The target is a DUF2057 family protein from Ferrimonas, with the sequence: MRALLFALILSAPGLEAATLSLPDGVSLLSINGNAVPRNDQPVALKPGTQVIQLSYTELLTITPEEHELLRSTPVFLSFIAGEGDYRVRLPELNNSKAIRAFINEPTFTLLEGKTPHPARQLTETQLMAQMARFLAKDEG

The starting binder is a nanobody of 114 residues: QVQLVESGGGLVQAGGSLRLSCAASGSTFSFLVMGWYRQAPGKQRELVAAITISQSPVYADSVKGRFTLSRDNAKNTVYLQMNSLKPEDTAVYYCNVDDYEDYWGQGTQVTVSS

Modelled complex:
């Protein structure tokens, strides 16, 4: 009697691409310097260091008939992506003072699943200052 | 503890090409700026090219259009593609990586013969 061996093609767990999800009001502008079409969520991430560019837009209600559109300056978030599902979390933005404060100085929290994930937030000004520091290393 | 591994230098004829690599290890995050400086004998060290973590490059005027800088954030590696090499490009090329604190490679010799 000869046993037939069936070759099983197994998808190993953890070979799935990591993903990024964004809450309402948060726009993903770029990943690693590449512009991203907005509306395609969840976004696929490569493993290793990722740099995403985020902004926040709020339509603030003043009265039932009067609204103000607020948009934060874009910021970069740098982190090391593993294989999990990542998401951006906002602080509680439950009054106009909190919303305006966030618009002026946005701070984004990154989660992997339900757990805070280490990330570094950088403004364009901070990156340009670091480039200026680099460029000044001439022996002059 | 940051370590830099440079490769790709050597001897080439004018008009030729070389590709330099610098791989950085020992950092939790990718560096904010990575790039290359060069120094010829008896000359000041000068910028060649630099690139931010957000992929924004800067080039010295003398290399624009001939050299291309790129980086792979996942590998913490920066590459310098050097085309249309001239004898004036002969120098020791130093990798530099910077994130509020900078680290220099040992340098790799590039020699362009006429």
């Amino acid at each position: 009697m000869r046993a037939l061996l069936f070759a099983l093609i197994l998808s190993a767990p953890g070979l799935e691409a990591a993903t990024l999800s964004l809450p309402d009001g948060v726009s993903l502008l770029s990943i690693n310097g590449n512009a991203v079409p907005r509306n395609d969520q969840p976004v696929a991430l490569k493993p290793g260091t990722q740099v995403i560019q985020l902004s926040y837009t709020e339509l603030l209600t003043i009265t039932p008939e009067e609204h103000e559109l607020l948009r934060s300056t874009p910021v970069f978030l740098s982190f090391i992506a593993g294989e999990g599902d990542y998401r951006v979390r906002l602080p509680e933005l439950n009054n106009s003072k909190a919303i305006r404060a966030f618009i002026n100085e946005p701070t984004f929290t990154l989660l992997e699943g339900k757990t805070p994930h280490p990330a570094r937030q950088l403004t364009e000004t901070q990156l340009m200052a670091q480039m200026a520091r680099f460029l000044a290393k001439d022996e002059g | 503890q940051v370590q830099l591994v440079e490769s790709g230098g050597g001897l080439v004829q004018a008009g030729g090409s070389l590709r330099l690599s610098c791989a950085a290890s020992g950092s939790t995050f990718s560096f904010l700026v990575m790039g290359w400086y060069r120094q010829a004998p008896g000359k000041q060290r000068e910028l060649v090219a630099a690139i931010t973590i957000s992929q924004s490059p800067v080039y010295a005027d003398s290399v624009k259009g001939r050299f291309t800088l790129s980086r792979d954030n996942a590998k913490n590696t920066v590459y310098l593609q050097m085309n249309s090499l001239k004898p004036e490009d002969t120098a020791v090329y130093y990798c530099n990586v910077d994130d509020y604190e900078d680290y220099w490679g040992q340098g790799t010799q590039v020699t362009v013969s006429s």

The site centres on a target helix bearing the hydrophobic L127, M131, F134 and L135 beside the polar Q130 and R133, with K137 just beyond. Target strands contribute T49, V51, F76, S78, R120 and L122, and a loop adds N32 and G33. Numbering is sequential along each chain and follows no antibody scheme.

All structures here are modelled, so every effect on binding is a prediction, not a measurement. Each candidate makes replacements in the best binder so far, called the reference.

## Candidate 1: CDR1 and CDR3

V33I, M34S and D99Y alter a valine resting on target Q130, M131 and F134, a methionine grazing F134, and an aspartate paired with target R120. By the model, this candidate is far less likely to bind. No reliable pose emerges, although losing the salt bridge is one plausible cost.

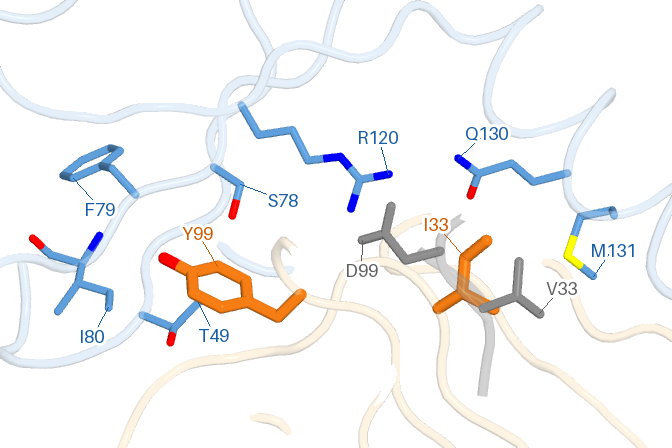
V33I and D99Y near target R120, Q130 and M131, with old side chains gray, new ones orange and target residues blue. Dashes in these pictures mark polar contacts in a single prediction; some don't hold up in repeat predictions, and the text doesn't count them.

## Candidate 2: CDR2 and CDR3

S54L, N96W and Y100G replace residues that touch, respectively, target F76, target F134 and K137, and target Q130. Predicted binding becomes much less likely, and the binder cannot be placed with confidence. Tryptophan may crowd the helix, while glycine gives up the tyrosine's packing.

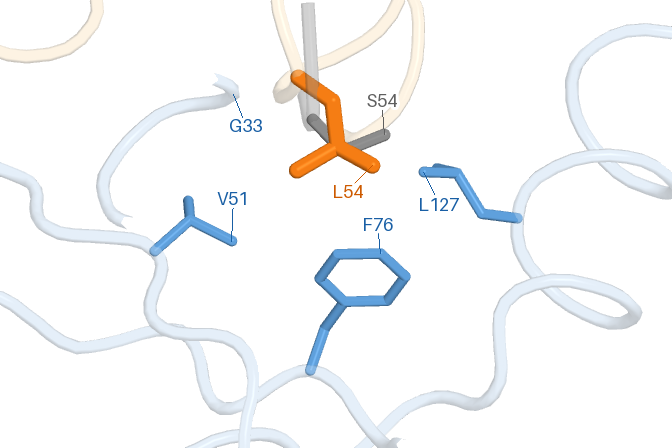
S54L beside target G33, V51, F76 and L127.

## Candidate 3: positions 54, 99 and 100

S54N, D99E and Y100R change the partners of target F76, R120 and Q130, in that order. The model finds binding less likely. Binder N54 adds target L127 and E99 keeps the salt bridge, but R100 only grazes target R133. Trading aromatic packing for a positive charge near an arginine may be responsible.

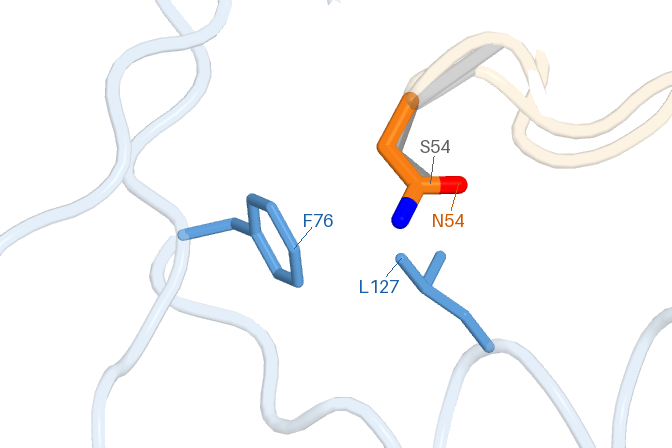
S54N beside target F76 and L127.

## Candidate 4: positions 32, 33 and 99

L32Y replaces a leucine lying among target R120, L122, L127 and Q130, V33A trims a helix contact, and D99P removes the charge facing R120. The result is far less likely to bind, by the model, and has no dependable pose. Poorer packing and the missing ion pair could both contribute.

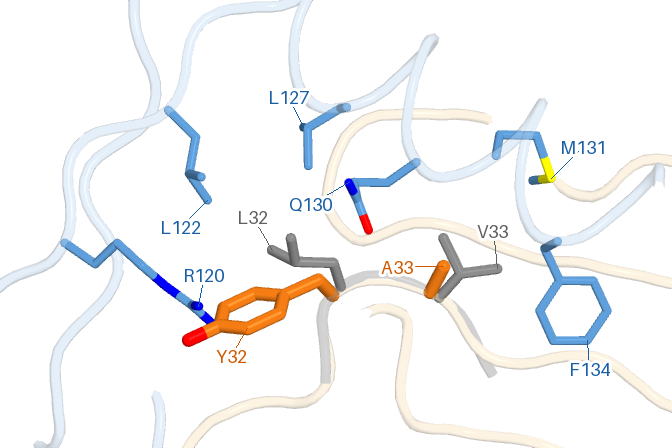
L32Y and V33A, overlaid on the reference pose, near target L122, L127, Q130 and F134.

## Candidate 5: CDR1 and CDR2

S30E replaces a serine hydrogen-bonded to target T49 and, through its backbone, to R120. A50L enlarges an alanine set against target M131 and F134. The computed likelihood of binding falls sharply, leaving the pose uncertain. One or both positions may lack room for a longer side chain.

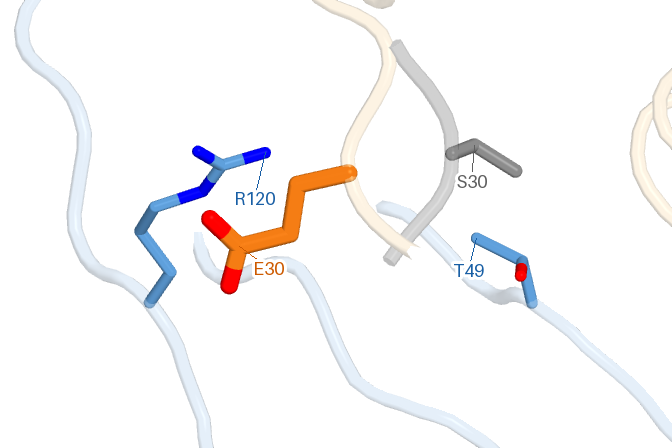
S30E, overlaid on the reference pose, near target T49 and R120.

## Candidate 6: positions 35 and 96

G35R and N96G alter a glycine that grazes target F134 and an asparagine that rests on that ring while hydrogen-bonding to target K137. Binding is predicted to be much less likely, with no settled pose. Arginine probably fits badly beside F134, and glycine cannot supply the amide's hydrogen bond.

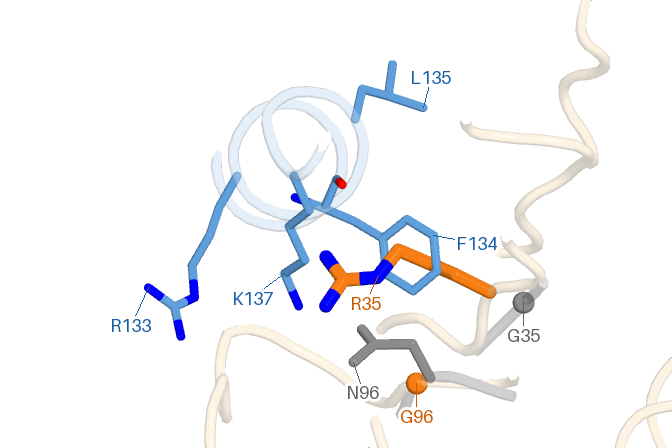
G35R and N96G, overlaid on the reference pose, near target R133, F134 and K137.

## Candidate 7: positions 30 and 99

S30A removes the hydroxyl bonded to target T49, and D99E lengthens the acid paired with target R120. This candidate is more likely to bind, by the model, and becomes the reference. Binder A30 lies against T49 and retains the backbone bond to R120, while E99 keeps its salt bridge and adds a backbone bond to target R133. Binder N73 gains a hydrogen bond to target N32, although binder Y37 and R45 lose some to the target backbone. Either replacement could carry the gain.

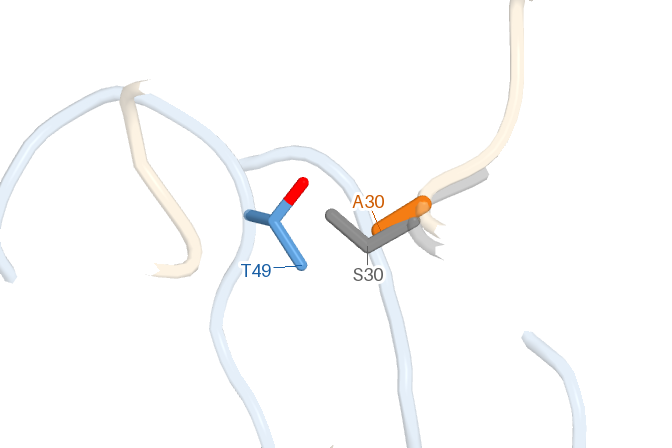
S30A beside target T49.

## Candidate 8: two alanines

A30D and A50P replace the alanines facing target T49 and R120, and target M131 and F134. The model makes binding far less likely and offers no trustworthy pose. Aspartate may be costly to bury, and proline may distort the binder's strand.

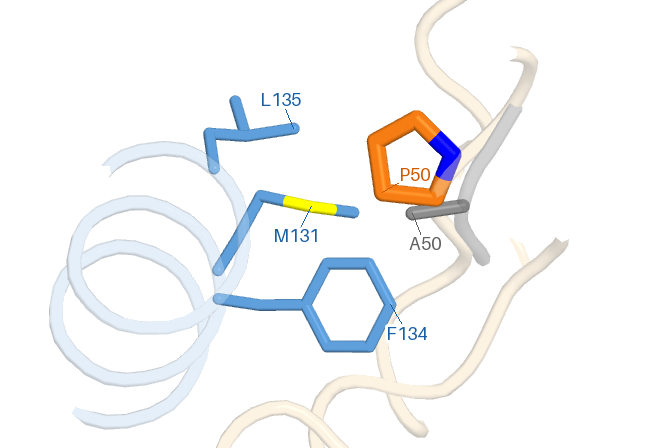
A50P, overlaid on the reference pose, near target M131, F134 and L135.

## Candidate 9: positions 32 and 96

L32Q puts an amide among target R120, L122, L127 and Q130, and N96S shortens the partner of target F134 and K137. Modelled binding is much less likely. Binder Q32 loses R120, and S96 keeps its hydrogen bond to K137 but no longer packs against it. Binder L47 also leaves F134, suggesting that nonpolar contact has thinned across the site.

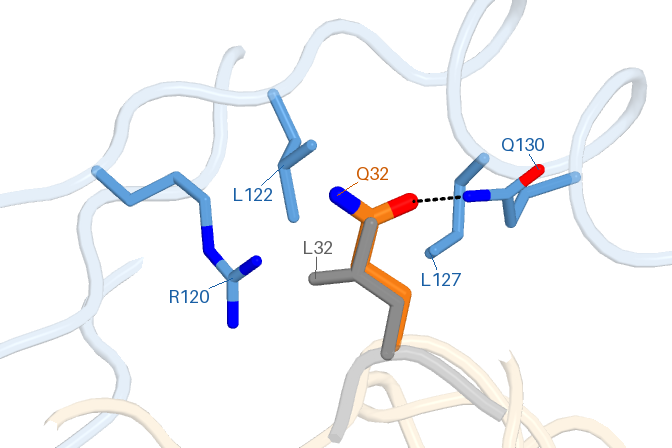
L32Q among target R120, L122, L127 and Q130.

## Candidate 10: positions 35 and 98

G35F adds a ring where glycine skims target F134, and D98E extends an acid that bridges target R133 and K137. The pair leaves the binder far less likely to bind in the model. No pose is reliable, but the result fits candidate 6 in suggesting little space at position 35.

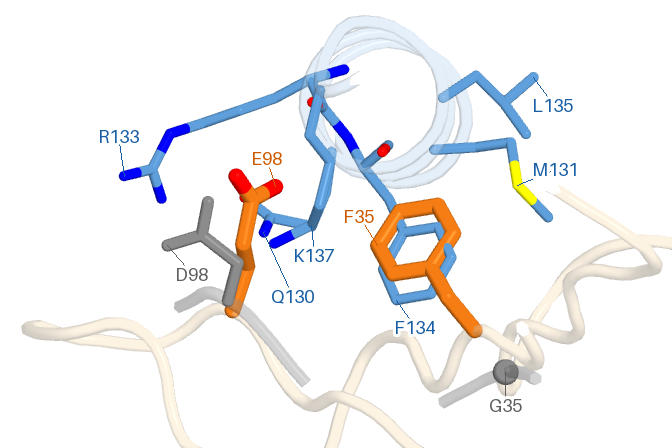
G35F and D98E, overlaid on the reference pose, near target R133, F134 and K137.

## Candidate 11: positions 28, 55 and 58

T28E, Q55M and V58A change a threonine grazing target I80, a glutamine against target G33, and a valine on target M131 and L135. The model rates binding more likely, and all three pass into the reference. Binder M55 now spans target N32 and G33, A58 keeps both helix contacts, and E28 stays peripheral. Broader loop packing may help, though no replacement is isolated, and binder D98 loses its salt bridge to target R133.

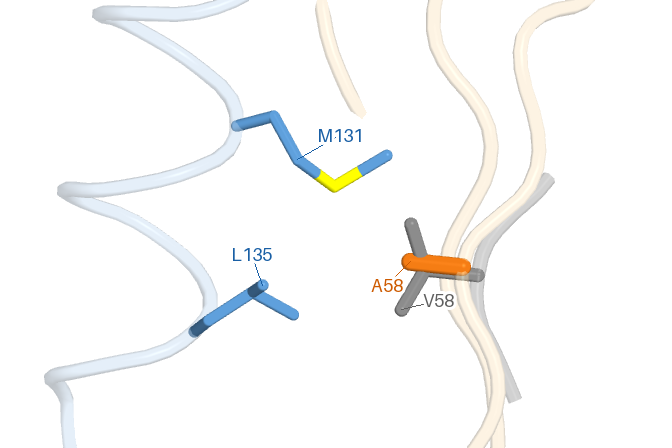
V58A beside target M131 and L135.

## Candidate 12: positions 33, 54 and 97

V33W, S54K and V97K enlarge the valine on target Q130, M131 and F134, the serine on target F76, and a valine whose backbone bonds to target K137. Predicted binding is far less likely. The pose shifts: binder W33 reaches target L127, K54 meets target E124, and K97 bonds to target T49. Binder L32 loses target L122 and Q130, so the added bulk seems to displace the existing fit.

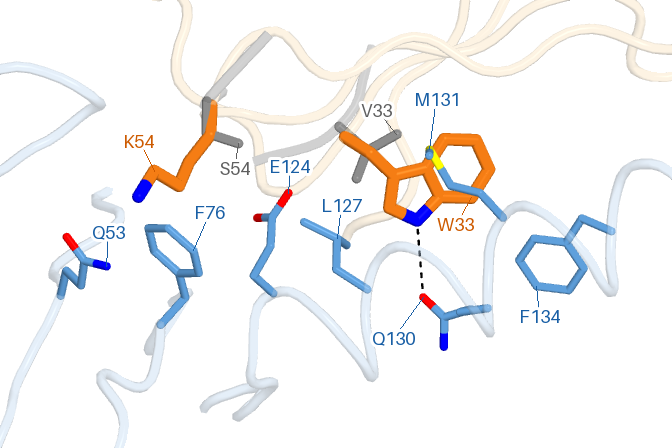
V33W and S54K near target F76, E124, L127 and F134, with the reference binder overlaid on the new pose.

## Candidate 13: positions 30, 52 and 56

A30H, T52N and S56E replace residues touching target T49, touching target M131 and hydrogen-bonding to target E124, respectively. By the model, the chance of binding drops steeply. Binder H30 bonds to target S78, but N52 scarcely reaches the helix and E56 sits close to E124. Repulsion between the acids and looser packing on M131 are likely costs.

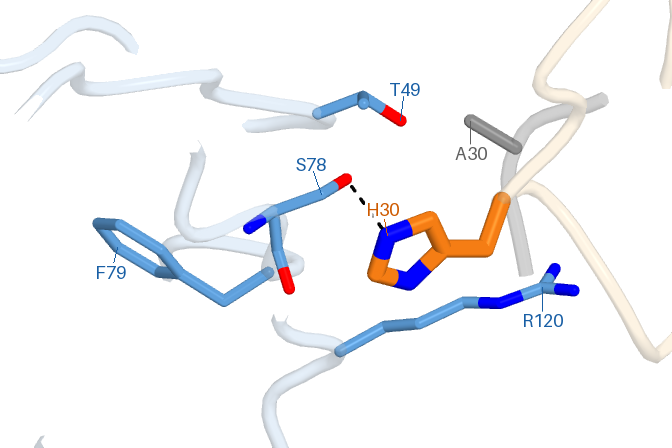
A30H near target T49, S78, F79 and R120.

## Candidate 14: positions 55 and 97

M55H changes the methionine on target N32 and G33, and V97D the valine whose backbone bonds to target K137. This candidate is computed to be much less likely to bind, and its placement is uncertain. Together with candidate 12, it hints that position 97 tolerates charge poorly.

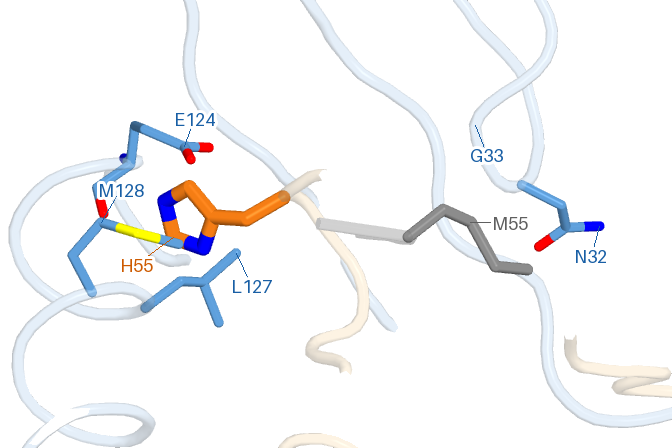
M55H, overlaid on the reference pose, near target N32, G33 and E124.

## Candidate 15: positions 32, 53 and 99

L32I reshapes the leucine now on target R120, L122 and Q130, and I53L the isoleucine on target V51 and L127. E99D restores aspartate where glutamate no longer holds a steady contact. Binding becomes more likely in the model, making this the reference. Binder I32 adds target L127, L53 adds target F76, and D99 regains the R120 salt bridge. Altered branching may improve the hydrophobic fit, though its effect cannot be separated from the ion pair's.

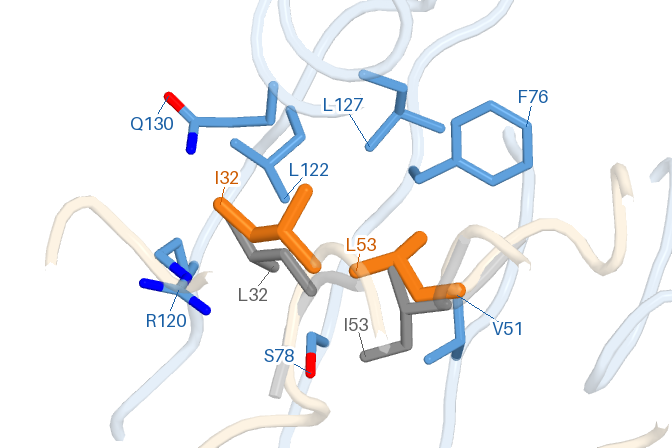
L32I and I53L among target V51, F76, L122 and L127.

## Candidate 16: within CDR1

S27V replaces a serine grazing target I80, and A30F an alanine whose backbone bonds to target S78 and R120. The model judges the result far less likely to bind. Binder V27 holds no stable contact. Binder F30 covers target T49, V51 and S78 but loses the backbone bonds, and binder F29 and I32 leave R120. The ring probably props CDR1 away from the strands.

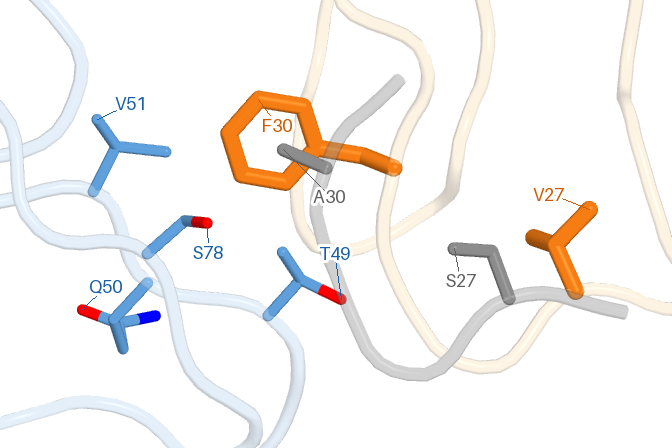
S27V and A30F near target T49, V51 and S78.

## Candidate 17: positions 28, 53 and 100

E28I changes a residue skimming target F79 and I80, L53I reverts the leucine on target V51, F76 and L127, and Y100D replaces the tyrosine contacting target Q130 and R133. Binding is less likely, by the model. Binder I28 remains peripheral, I53 loses F76, and D100 makes no lasting contact. These two losses plausibly explain the decline.

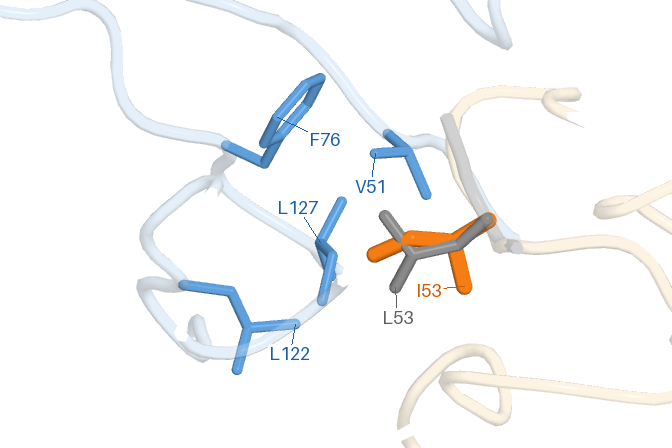
L53I near target V51, F76, L122 and L127.

## Candidate 18: positions 50 and 96

A50S adds a hydroxyl against target M131 and F134, and N96E puts an acid in place of the amide on target F134 and K137. The prediction is that binding is much less likely. Binder E96 forms a salt bridge with K137, but S50 loses M131. Stripping water from these polar groups beside F134 may cost more than the ion pair returns.

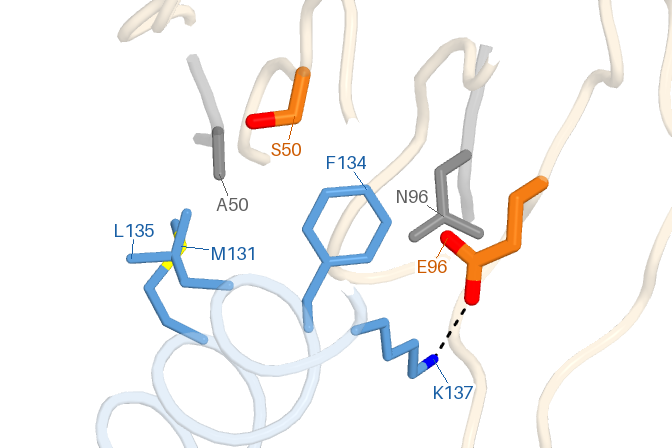
A50S and N96E near target M131, F134, L135 and K137.

## The resulting design and the target's preferences

Candidate 15 is the best overall and is far more likely to bind than the starting nanobody, by the model. It carries T28E, S30A, L32I, I53L, Q55M and V58A, with position 99 back at aspartate.

Its sequence is: QVQLVESGGGLVQAGGSLRLSCAASGSEFAFIVMGWYRQAPGKQRELVAAITLSMSPAYADSVKGRFTLSRDNAKNTVYLQMNSLKPEDTAVYYCNVDDYEDYWGQGTQVTVSS

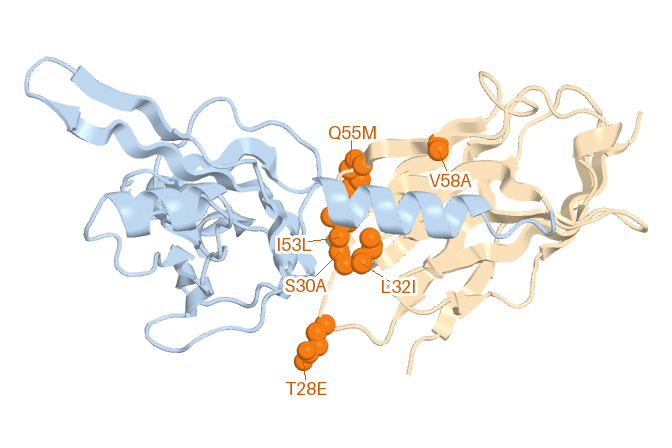
The final complex, with the target pale blue, the binder pale orange and side chains that differ from the start as orange spheres.

The predictions favor a close hydrophobic fit around target M131, F134 and L135, supplied by binder V33, L47, A50, T52 and A58, with framework Y37 and R45 bonding to the target backbone. Aliphatic side chains at binder positions 32 and 53 span the helix and strands, and M55 covers the adjoining loop. A small residue at 30 lets the binder backbone reach target S78 and R120. Around this core, binder D98, D99 and D102 pair with the target's basic R120, R133 and K137, binder N96 offers K137 a neutral amide, and binder Y100 rests on target Q130.

Because replacements always come in groups, preferences at single positions remain inferences. The predictions disfavor bulk at binder positions 30, 33, 35 and 50, polar groups at 32 and 50, charge at 97, an acid facing target E124, and loss of N96 or Y100. They favor modest changes of shape that extend the packing while preserving the polar contacts around it.